The target was a NUDIX hydrolase from Chloroflexota: MPGPNLPADPGPPAAADIPPPDDPRPWQTLSTRQAFRNRWVGVALDQVHLPTGAVYEYTRLEPAGVGVGVVGFNAAGQVLLEREYRHGVGQVIWQLPGGLASPEEDLQAAGLRELLEETGYAPRAVTGETVRYLGAVWDNPALGPGQSHLFAAWDLVPVDRPRRDPAELVTLHWRSPGWLQEAVRRGEIQDRVVVAAVAYCMLNGWI

The starting nanobody, numbered sequentially rather than by an antibody scheme, was: DVQLVESGGGLVQPGGSLRLSCAASESTISGFYMAWYRQGPGEQRELVAVIDPKGDTYYADSVKGRFTISRDNAKNMVYLLMSNLRPEDTAVYYCNRFMQGPWGQGTQVTVSS

Here is the predicted structure of the unmutated complex.
């Protein structure tokens, strides 16, 4: 299984599958109530029972869905990036094409759909060598279970797309992998999805 | 898992037209992006056209203006109307959910004088 599902990890069972002898124990959730919800986010308050016997109220975020992101390359080996204003940080930042997967949508398909919708690009050919799964990261495990799943895609070509929503304020930029690595190294890009994608690509020797 | 069966291919002269059909079963196509791909002799399978759930369409440059993708969600069907066909359009055509496998048998289109 080249790209996908290559439980392509030889050797003994990974050490991560065997917890340390004194591993911390999960807490017990006694009850949960919804403190807030809109279409973007939920806030839940959990009453939890710690192993020490204490009862604690924990604030937890419920995400709108599972995130996907794509680091895409054209035939020249350039990476497609976006510039977008993110009100949550009050800045225009560098990011990857991406969004939320629909319920029951295959995550790779969701990533490539977001790429197509936002940029008008798609891989020329559909093969396991033109799209690869990179991995996943928690968005912020201190607050909630949200995850983003990352994919690499190669040989991106333009596809004639429908007119863009006039409210979309995203610009597209092709950059060399060297530029991208240096921007991450200097801290000019702080978006965790970009940083993680760069790390995965470097670990696989693709950049 | 969705099952997709392509049909409507055949032999046609340059400049001719064909309409391909894709019948889906086991799952609905409603709510999904659907696509046509093609694979010419000795070539990799490549994207031809995409249609989203609301009917918005995307086309590869090589077919833009000549091909039209459409869908009928009630009948669980996707179509590709091919006009002004050229010898380089000769290929096996496949439909599927956008960027997903598995692939069916496809339908052969041959453009030859």
């Amino acid at each position: 299984m080249p790209g996908p599902n290559l439980p392509a990890d030889p050797g003994p069972p990974a050490a991560a599958d065997i917890p340390p002898p004194d591993d911390p124990r999960p807490w017990q959730t006694l009850s949960t109530r919804q403190a807030f919800r809109n279409r973007w986010v939920g806030v839940a308050l959990d009453q939890v029972h710690l192993p020490t016997g204490a009862v604690y109220e924990y604030t937890r975020l419920e995400p709108a869905g599972v995130g996907v992101g794509v680091v895409g390359f054209n035939a020249a080996g350039q990476v497609l990036l976006e510039r977008e204003y993110r009100h949550g940080v009050g800045q225009v930042i560098w990011q990857l094409p991406g969004g939320l997967a629909s319920p029951e949508e295959d995550l790779q398909a969701a990533g490539l759909r977001e790429l197509l919708e936002e940029t008008g690009y798609a891989p020329r050919a559909v093969t396991g060598e033109t799209v690869r799964y990179l991995g996943a990261v928690w968005d912020n495990p201190a607050l909630g279970p949200g995850q983003s799943h990352l994919f690499a895609a190669w040989d991106l070509v333009p596809v004639d797309r429908p007119r863009r929503d006039p409210a979309e304020l995203v610009t597209l930029h092709w950059r060399s992998p060297g530029w991208l690595q240096e921007a991450v190294r200097r801290g000019e890009i702080q978006d965790r999805v970009v940083v993680a994608a760069v790390a995965y690509c470097m670990l696989n020797g693709w950049i | 898992d969705v099952q997709l069966v392509e049909s409507g291919g055949g032999l046609v002269q340059p400049g001719g037209s064909l309409r391909l059909s894709c019948a889906a079963s086991e799952s609905t196509i409603s709510g999904f992006y659907m696509a046509w791909y093609r694979q010419g002799p000795g070539e990799q399978r490549e994207l031809v056209a995409v249609i989203d759930p609301k009917g918005d369409t995307y086309y590869a440059d090589s077919v833009k203006g000549r091909f039209t993708i459409s869908r009928d969600n009630a009948k669980n069907m996707v179509y590709l109307l091919m006009s002004n066909l050229r010898p380089e359009d000769t290929a096996v055509y496949y439909c599927n959910r956008f960027m997903q496998g598995p692939w069916g048998q496809g339908t052969q289109v041959t453009v030859s004088s």

All structures and binding changes described here were computed, and none were measured in the lab.

The first variant combined two binder substitutions, Y to E at position 33 in CDR1 and D to K at position 56 in CDR2. Y33 had rested against target R113 and E117, hydrogen bonding to the latter, while D56 had touched target P162. Computed binding fell sharply, and no reliable bound arrangement emerged. A carboxylate near target E117 may have been repelled, but the two effects could not be separated.

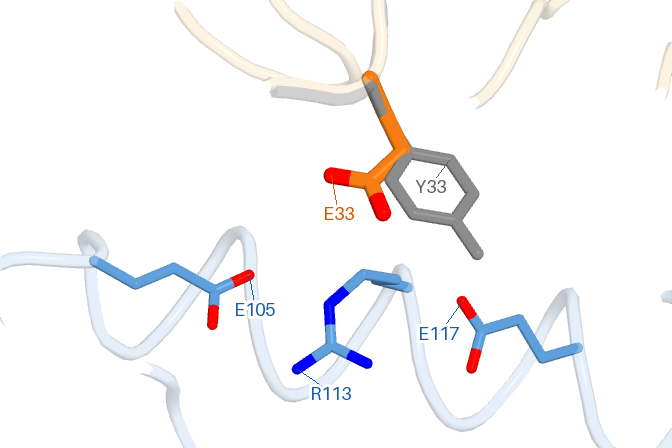
Y to E at binder position 33 near target E105, R113 and E117, with the old side chain gray, the new one orange and target residues blue. In every panel, a dashed line is a polar contact in that particular model; the text counts only contacts that most of the models share.

Again from the starting design, the next variant paired Y to T at position 59 in CDR2 with Q to P at position 100 in CDR3. Y59 had shared a backbone hydrogen bond with target D160, and Q100 had touched target A109. The pair was predicted to destabilize the complex severely, leaving the binder's placement uncertain. Proline could have distorted CDR3, though threonine might also have been responsible.

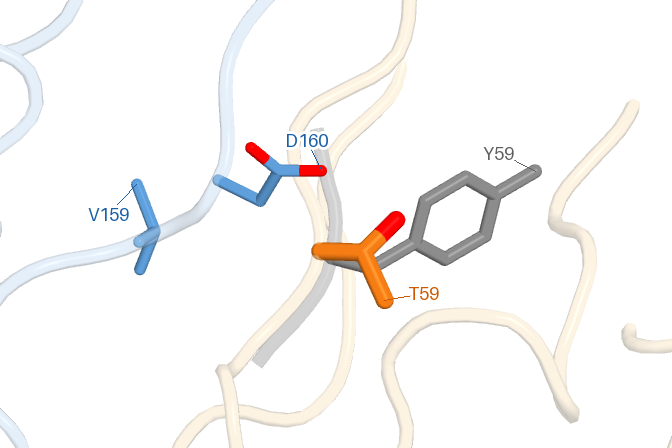
Y to T at binder position 59, with target V159 and D160.

M to W at position 99 changed a CDR3 residue that lay against a hydrophobic patch formed by target L112, P123 and V126. Computed binding went down. Tryptophan still reached target L112 and V126 but lost P123, suggesting that its broad double ring could not settle into the patch as methionine had.

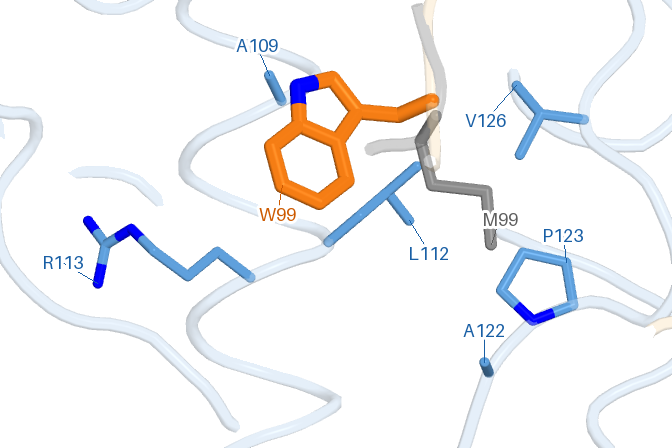
M to W at binder position 99, with target L112, P123 and V126.

In CDR2, binder Y58 spanned target L116 on a helix and R161 and P162 on a loop. Substituting Y to A at position 58 was predicted to destabilize the complex greatly. No dependable pose remained, plausibly because a methyl group could not bridge those two parts of the target.

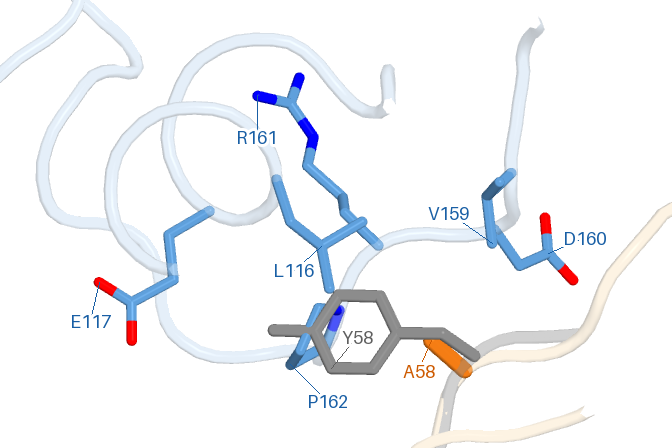
Y to A at binder position 58, with target L116, R161 and P162.

F to M at position 98 replaced a CDR3 ring lying along the target helix at L112, R113 and L116. Computed binding dropped steeply, and the new contacts could not be assigned with confidence. Methionine is also hydrophobic, so the loss may have come from trading a flat, rigid face for a flexible chain.

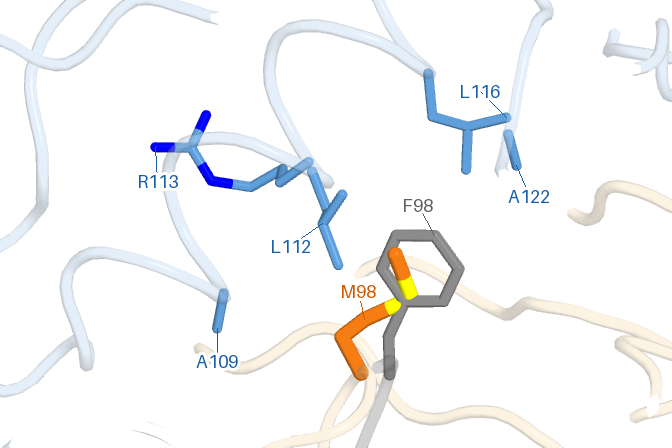
F to M at binder position 98, with target L112, R113 and L116.

Y to V at position 58 put a branched hydrophobic residue where the ring had met target L116, R161 and P162. This variant fell far below the running best, still the starting design, in computed binding. Its pose was unresolved, but valine probably lacked the reach to cover tyrosine's footprint.

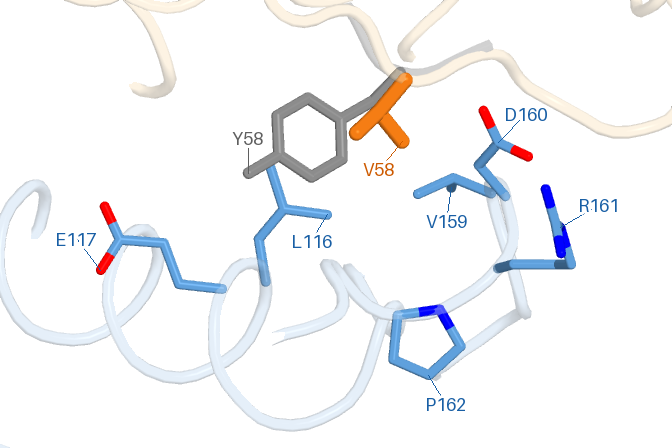
Y to V at binder position 58, with target L116, R161 and P162.

Y to W at position 33 enlarged the ring that touched target R113 and hydrogen bonded to target E117. Computed binding stayed about level, and the substitution was not kept. Tryptophan contacted both residues without the hydrogen bond, so either that bond contributed little or the larger surface compensated for it.

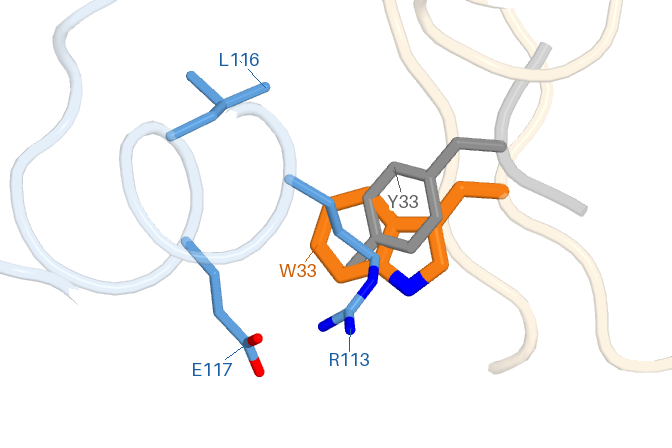
Y to W at binder position 33, with target R113, L116 and E117.

Y to V at position 33 instead shortened the side chain facing target R113 and E117. The prediction was a large destabilization, with no trustworthy bound structure. Valine branches right beside the backbone and may have been too short to reach the target arginine.

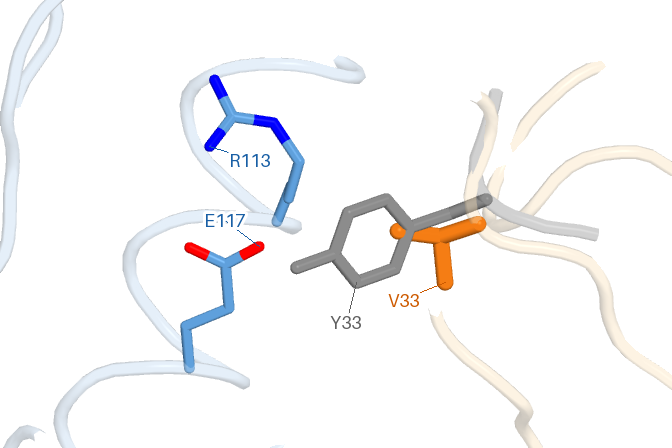
Y to V at binder position 33, with target R113 and E117.

Next came F to L at position 98, where the ring had covered target L112, R113 and L116. Computed binding declined. Leucine kept only target R113, which suggested that an aromatic face was needed to reach the target leucines on the neighboring turns of the helix.

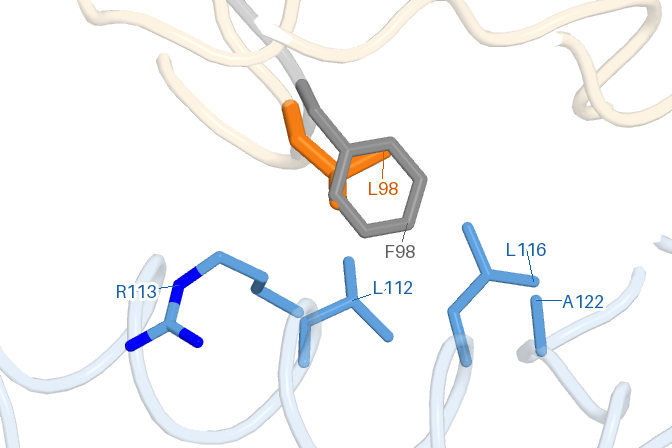
F to L at binder position 98, with target L112, R113 and L116.

M to I at position 99 added a branch to the side chain contacting target L112, P123 and V126. It was predicted to destabilize the complex. The pose was too uncertain to explain why, although the similar size and hydrophobicity of the two residues pointed toward shape.

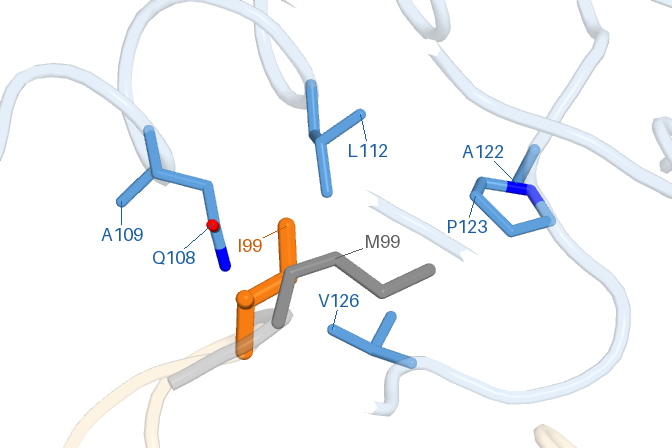
M to I at binder position 99, with target L112, P123 and V126.

V to L at position 50 lengthened a CDR2 residue that touched target L116. Computed binding went down by a wide margin, and the binder could no longer be placed reliably. Since valine already reached the target, the extra carbon may have crowded a snug spot.

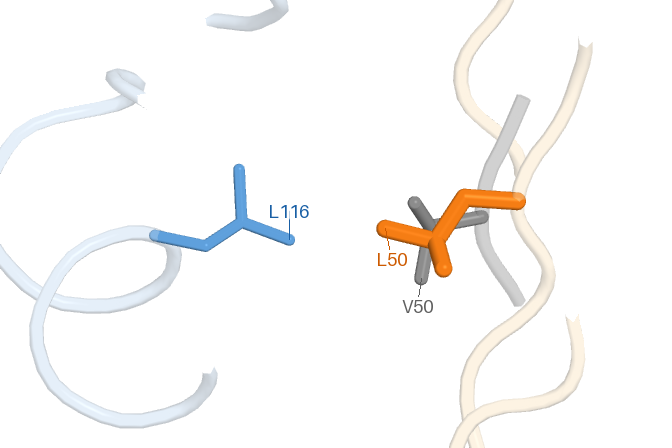
V to L at binder position 50, with target L116.

F to Y at position 98 added a hydroxyl to the ring on target L112, R113 and L116. This was predicted to stabilize the complex, and the variant became the running best. Tyrosine retained those contacts, and others appeared elsewhere: binder Y33 reached target L116, binder Y58 reached target V159, and binder framework residue R45 formed a backbone hydrogen bond with target V126. The hydroxyl had no evident hydrogen-bond partner on the target, so the benefit may have come from a small shift in how the whole nanobody sat.

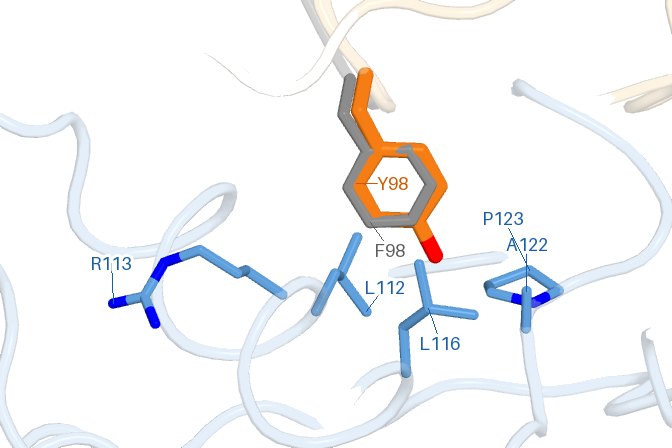
F to Y at binder position 98, with target L112, R113 and L116.

With Y98 carried forward, Y to L at position 33 removed a ring that now contacted target R113, L116 and E117. Computed binding was essentially unchanged, and the running best kept its tyrosine. Leucine touched only target R113, the hydrogen bond was gone, and binder D52 sat near the like-charged target E117. These contacts did not readily explain the tolerance, unless reaching target R113 was this position's main contribution.

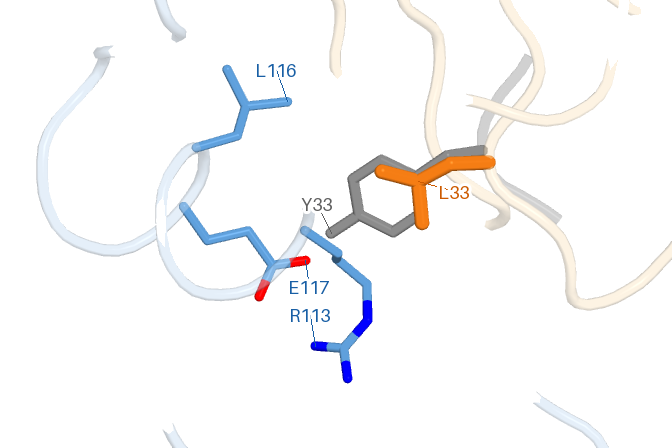
Y to L at binder position 33, with target R113, L116 and E117.

Y to L at position 58 made the same exchange at the ring contacting target L116, V159, R161 and P162. Here the complex was predicted to be strongly destabilized, and no clear pose was found. Together with alanine and valine, leucine suggested that hydrophobicity alone could not replace tyrosine's length and flat surface.

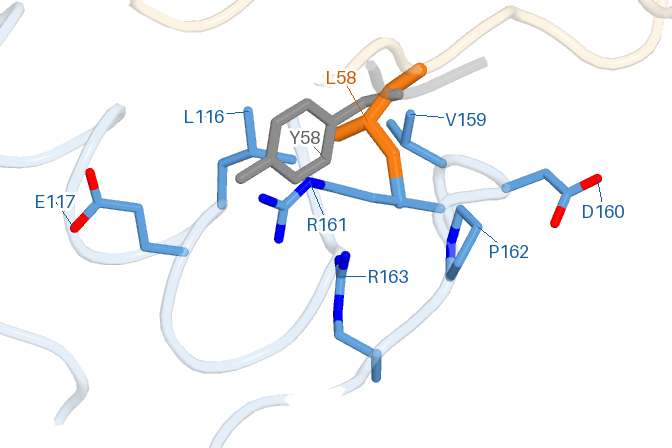
Y to L at binder position 58, with target L116, V159, R161 and P162.

Another variant combined Y to P at position 33 with Y to M at position 58. The former tyrosine had touched target R113, L116 and E117, and the latter target L116, V159, R161 and P162. Computed binding plunged, leaving no interpretable interface. Proline may have bent CDR1 and methionine may have covered the target loop poorly, but neither was tested alone.

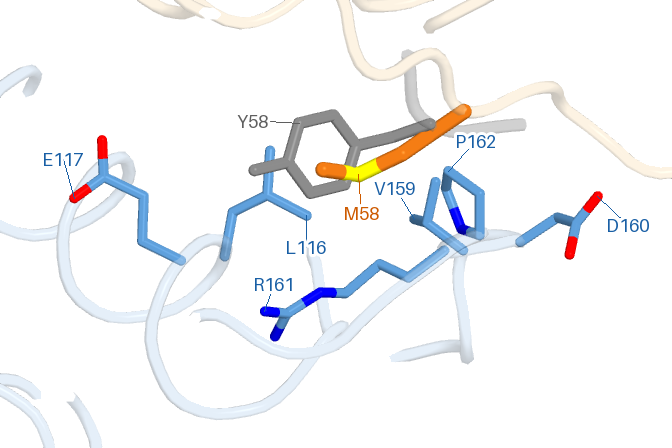
Y to M at binder position 58, with target L116, V159, R161 and P162.

M to F at position 99 brought a single aromatic ring to methionine's site on target L112, P123 and V126. Computed binding went up, and F99 joined Y98 in the running best. Phenylalanine touched the same residues, including the proline that tryptophan had lost. It probably filled the patch more closely than methionine, with less flexibility to give up on binding.

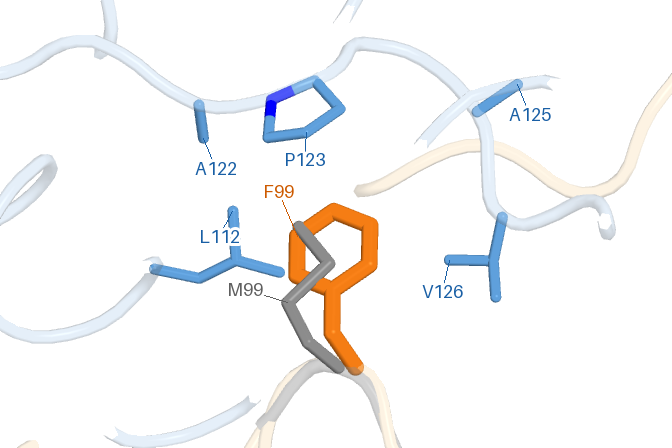
M to F at binder position 99, with target L112, P123 and V126.

On that background, D to V at position 56 was paired with Y to F at position 58. D56 had touched target P162, and Y58 had covered target L116, V159, R161 and P162. A large predicted destabilization followed. V56 made no consistent contact, F58 retained only target L116, and binder Y33 lost its contact with that leucine. Both substituted positions had thus let go of the target loop, though whether the missing carboxylate or the missing hydroxyl mattered more remained open.

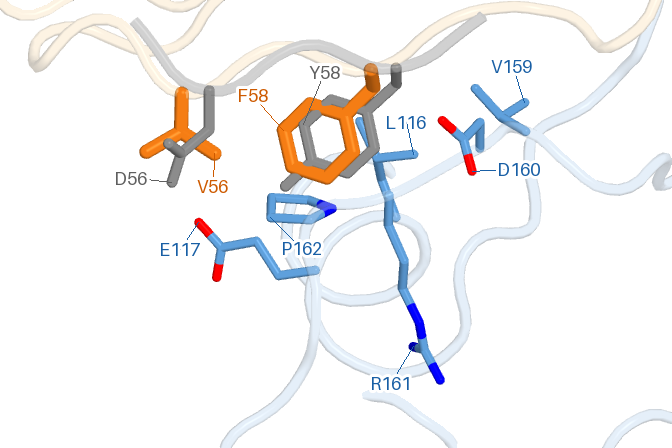
Y to F at binder position 58 and D to V at position 56, with target L116, V159, R161 and P162.

Y to R at position 59 came together with Q to E at position 100. The old residues had supplied a backbone hydrogen bond to target D160 and a contact with target A109, respectively. The pair was predicted to stabilize the complex, and both were kept. R59 preserved the backbone bond and added a salt bridge to target D160, while E100 stayed against target A109. The new charge pair was a plausible explanation, but no variant isolated it.

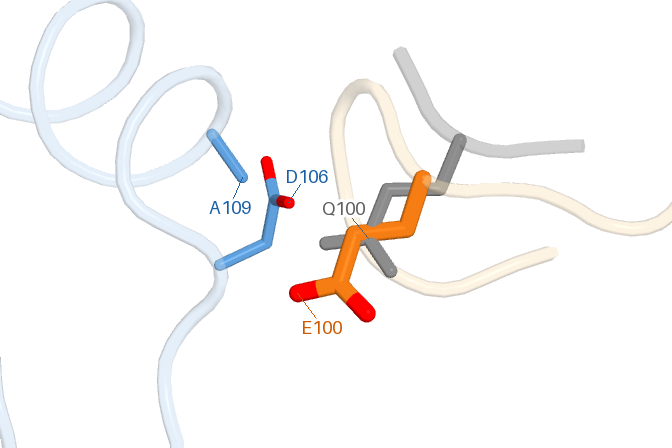
Q to E at binder position 100, with target D106 and A109.

That variant was the best overall, carrying R59, Y98, F99 and E100, with a confidently modelled interface and computed binding far above the starting design's. Its sequence was: DVQLVESGGGLVQPGGSLRLSCAASESTISGFYMAWYRQGPGEQRELVAVIDPKGDTYRADSVKGRFTISRDNAKNMVYLLMSNLRPEDTAVYYCNRYFEGPWGQGTQVTVSS

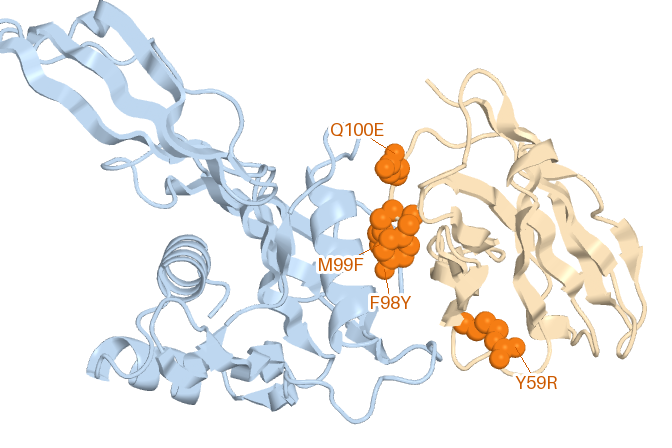
The final complex, with the target pale blue, the binder pale orange and the side chains that differ from the start as orange spheres.

Taken together, the predictions favored a binder that laid aromatic side chains across the target helix at L112, R113 and L116 and onto the adjoining loops. That meant tyrosine at binder position 98 along the helix, phenylalanine at 99 against target L112, P123 and V126, and tyrosine at 58 bridging target L116 to the loop from V159 to P162. Binder position 50 favored compact valine over leucine, whereas 33 accepted tyrosine, tryptophan or leucine, all of which reached target R113. Binder R59 and E100 were favored as a pair, with the arginine complementing target D160. Backbone hydrogen bonds from binder R45 and L47 to target V126 and R124 also supported the modelled interface, though those framework positions were never varied.

The substitutions to avoid, by the same predictions, were aliphatic residues at binder positions 58 and 98, valine at 33, leucine at 50, and tryptophan or isoleucine at 99. Proline at 33 or 100, glutamate at 33, threonine at 59, phenylalanine at 58 and replacements for D56 lowered computed binding only as members of pairs, so their individual costs remained unknown.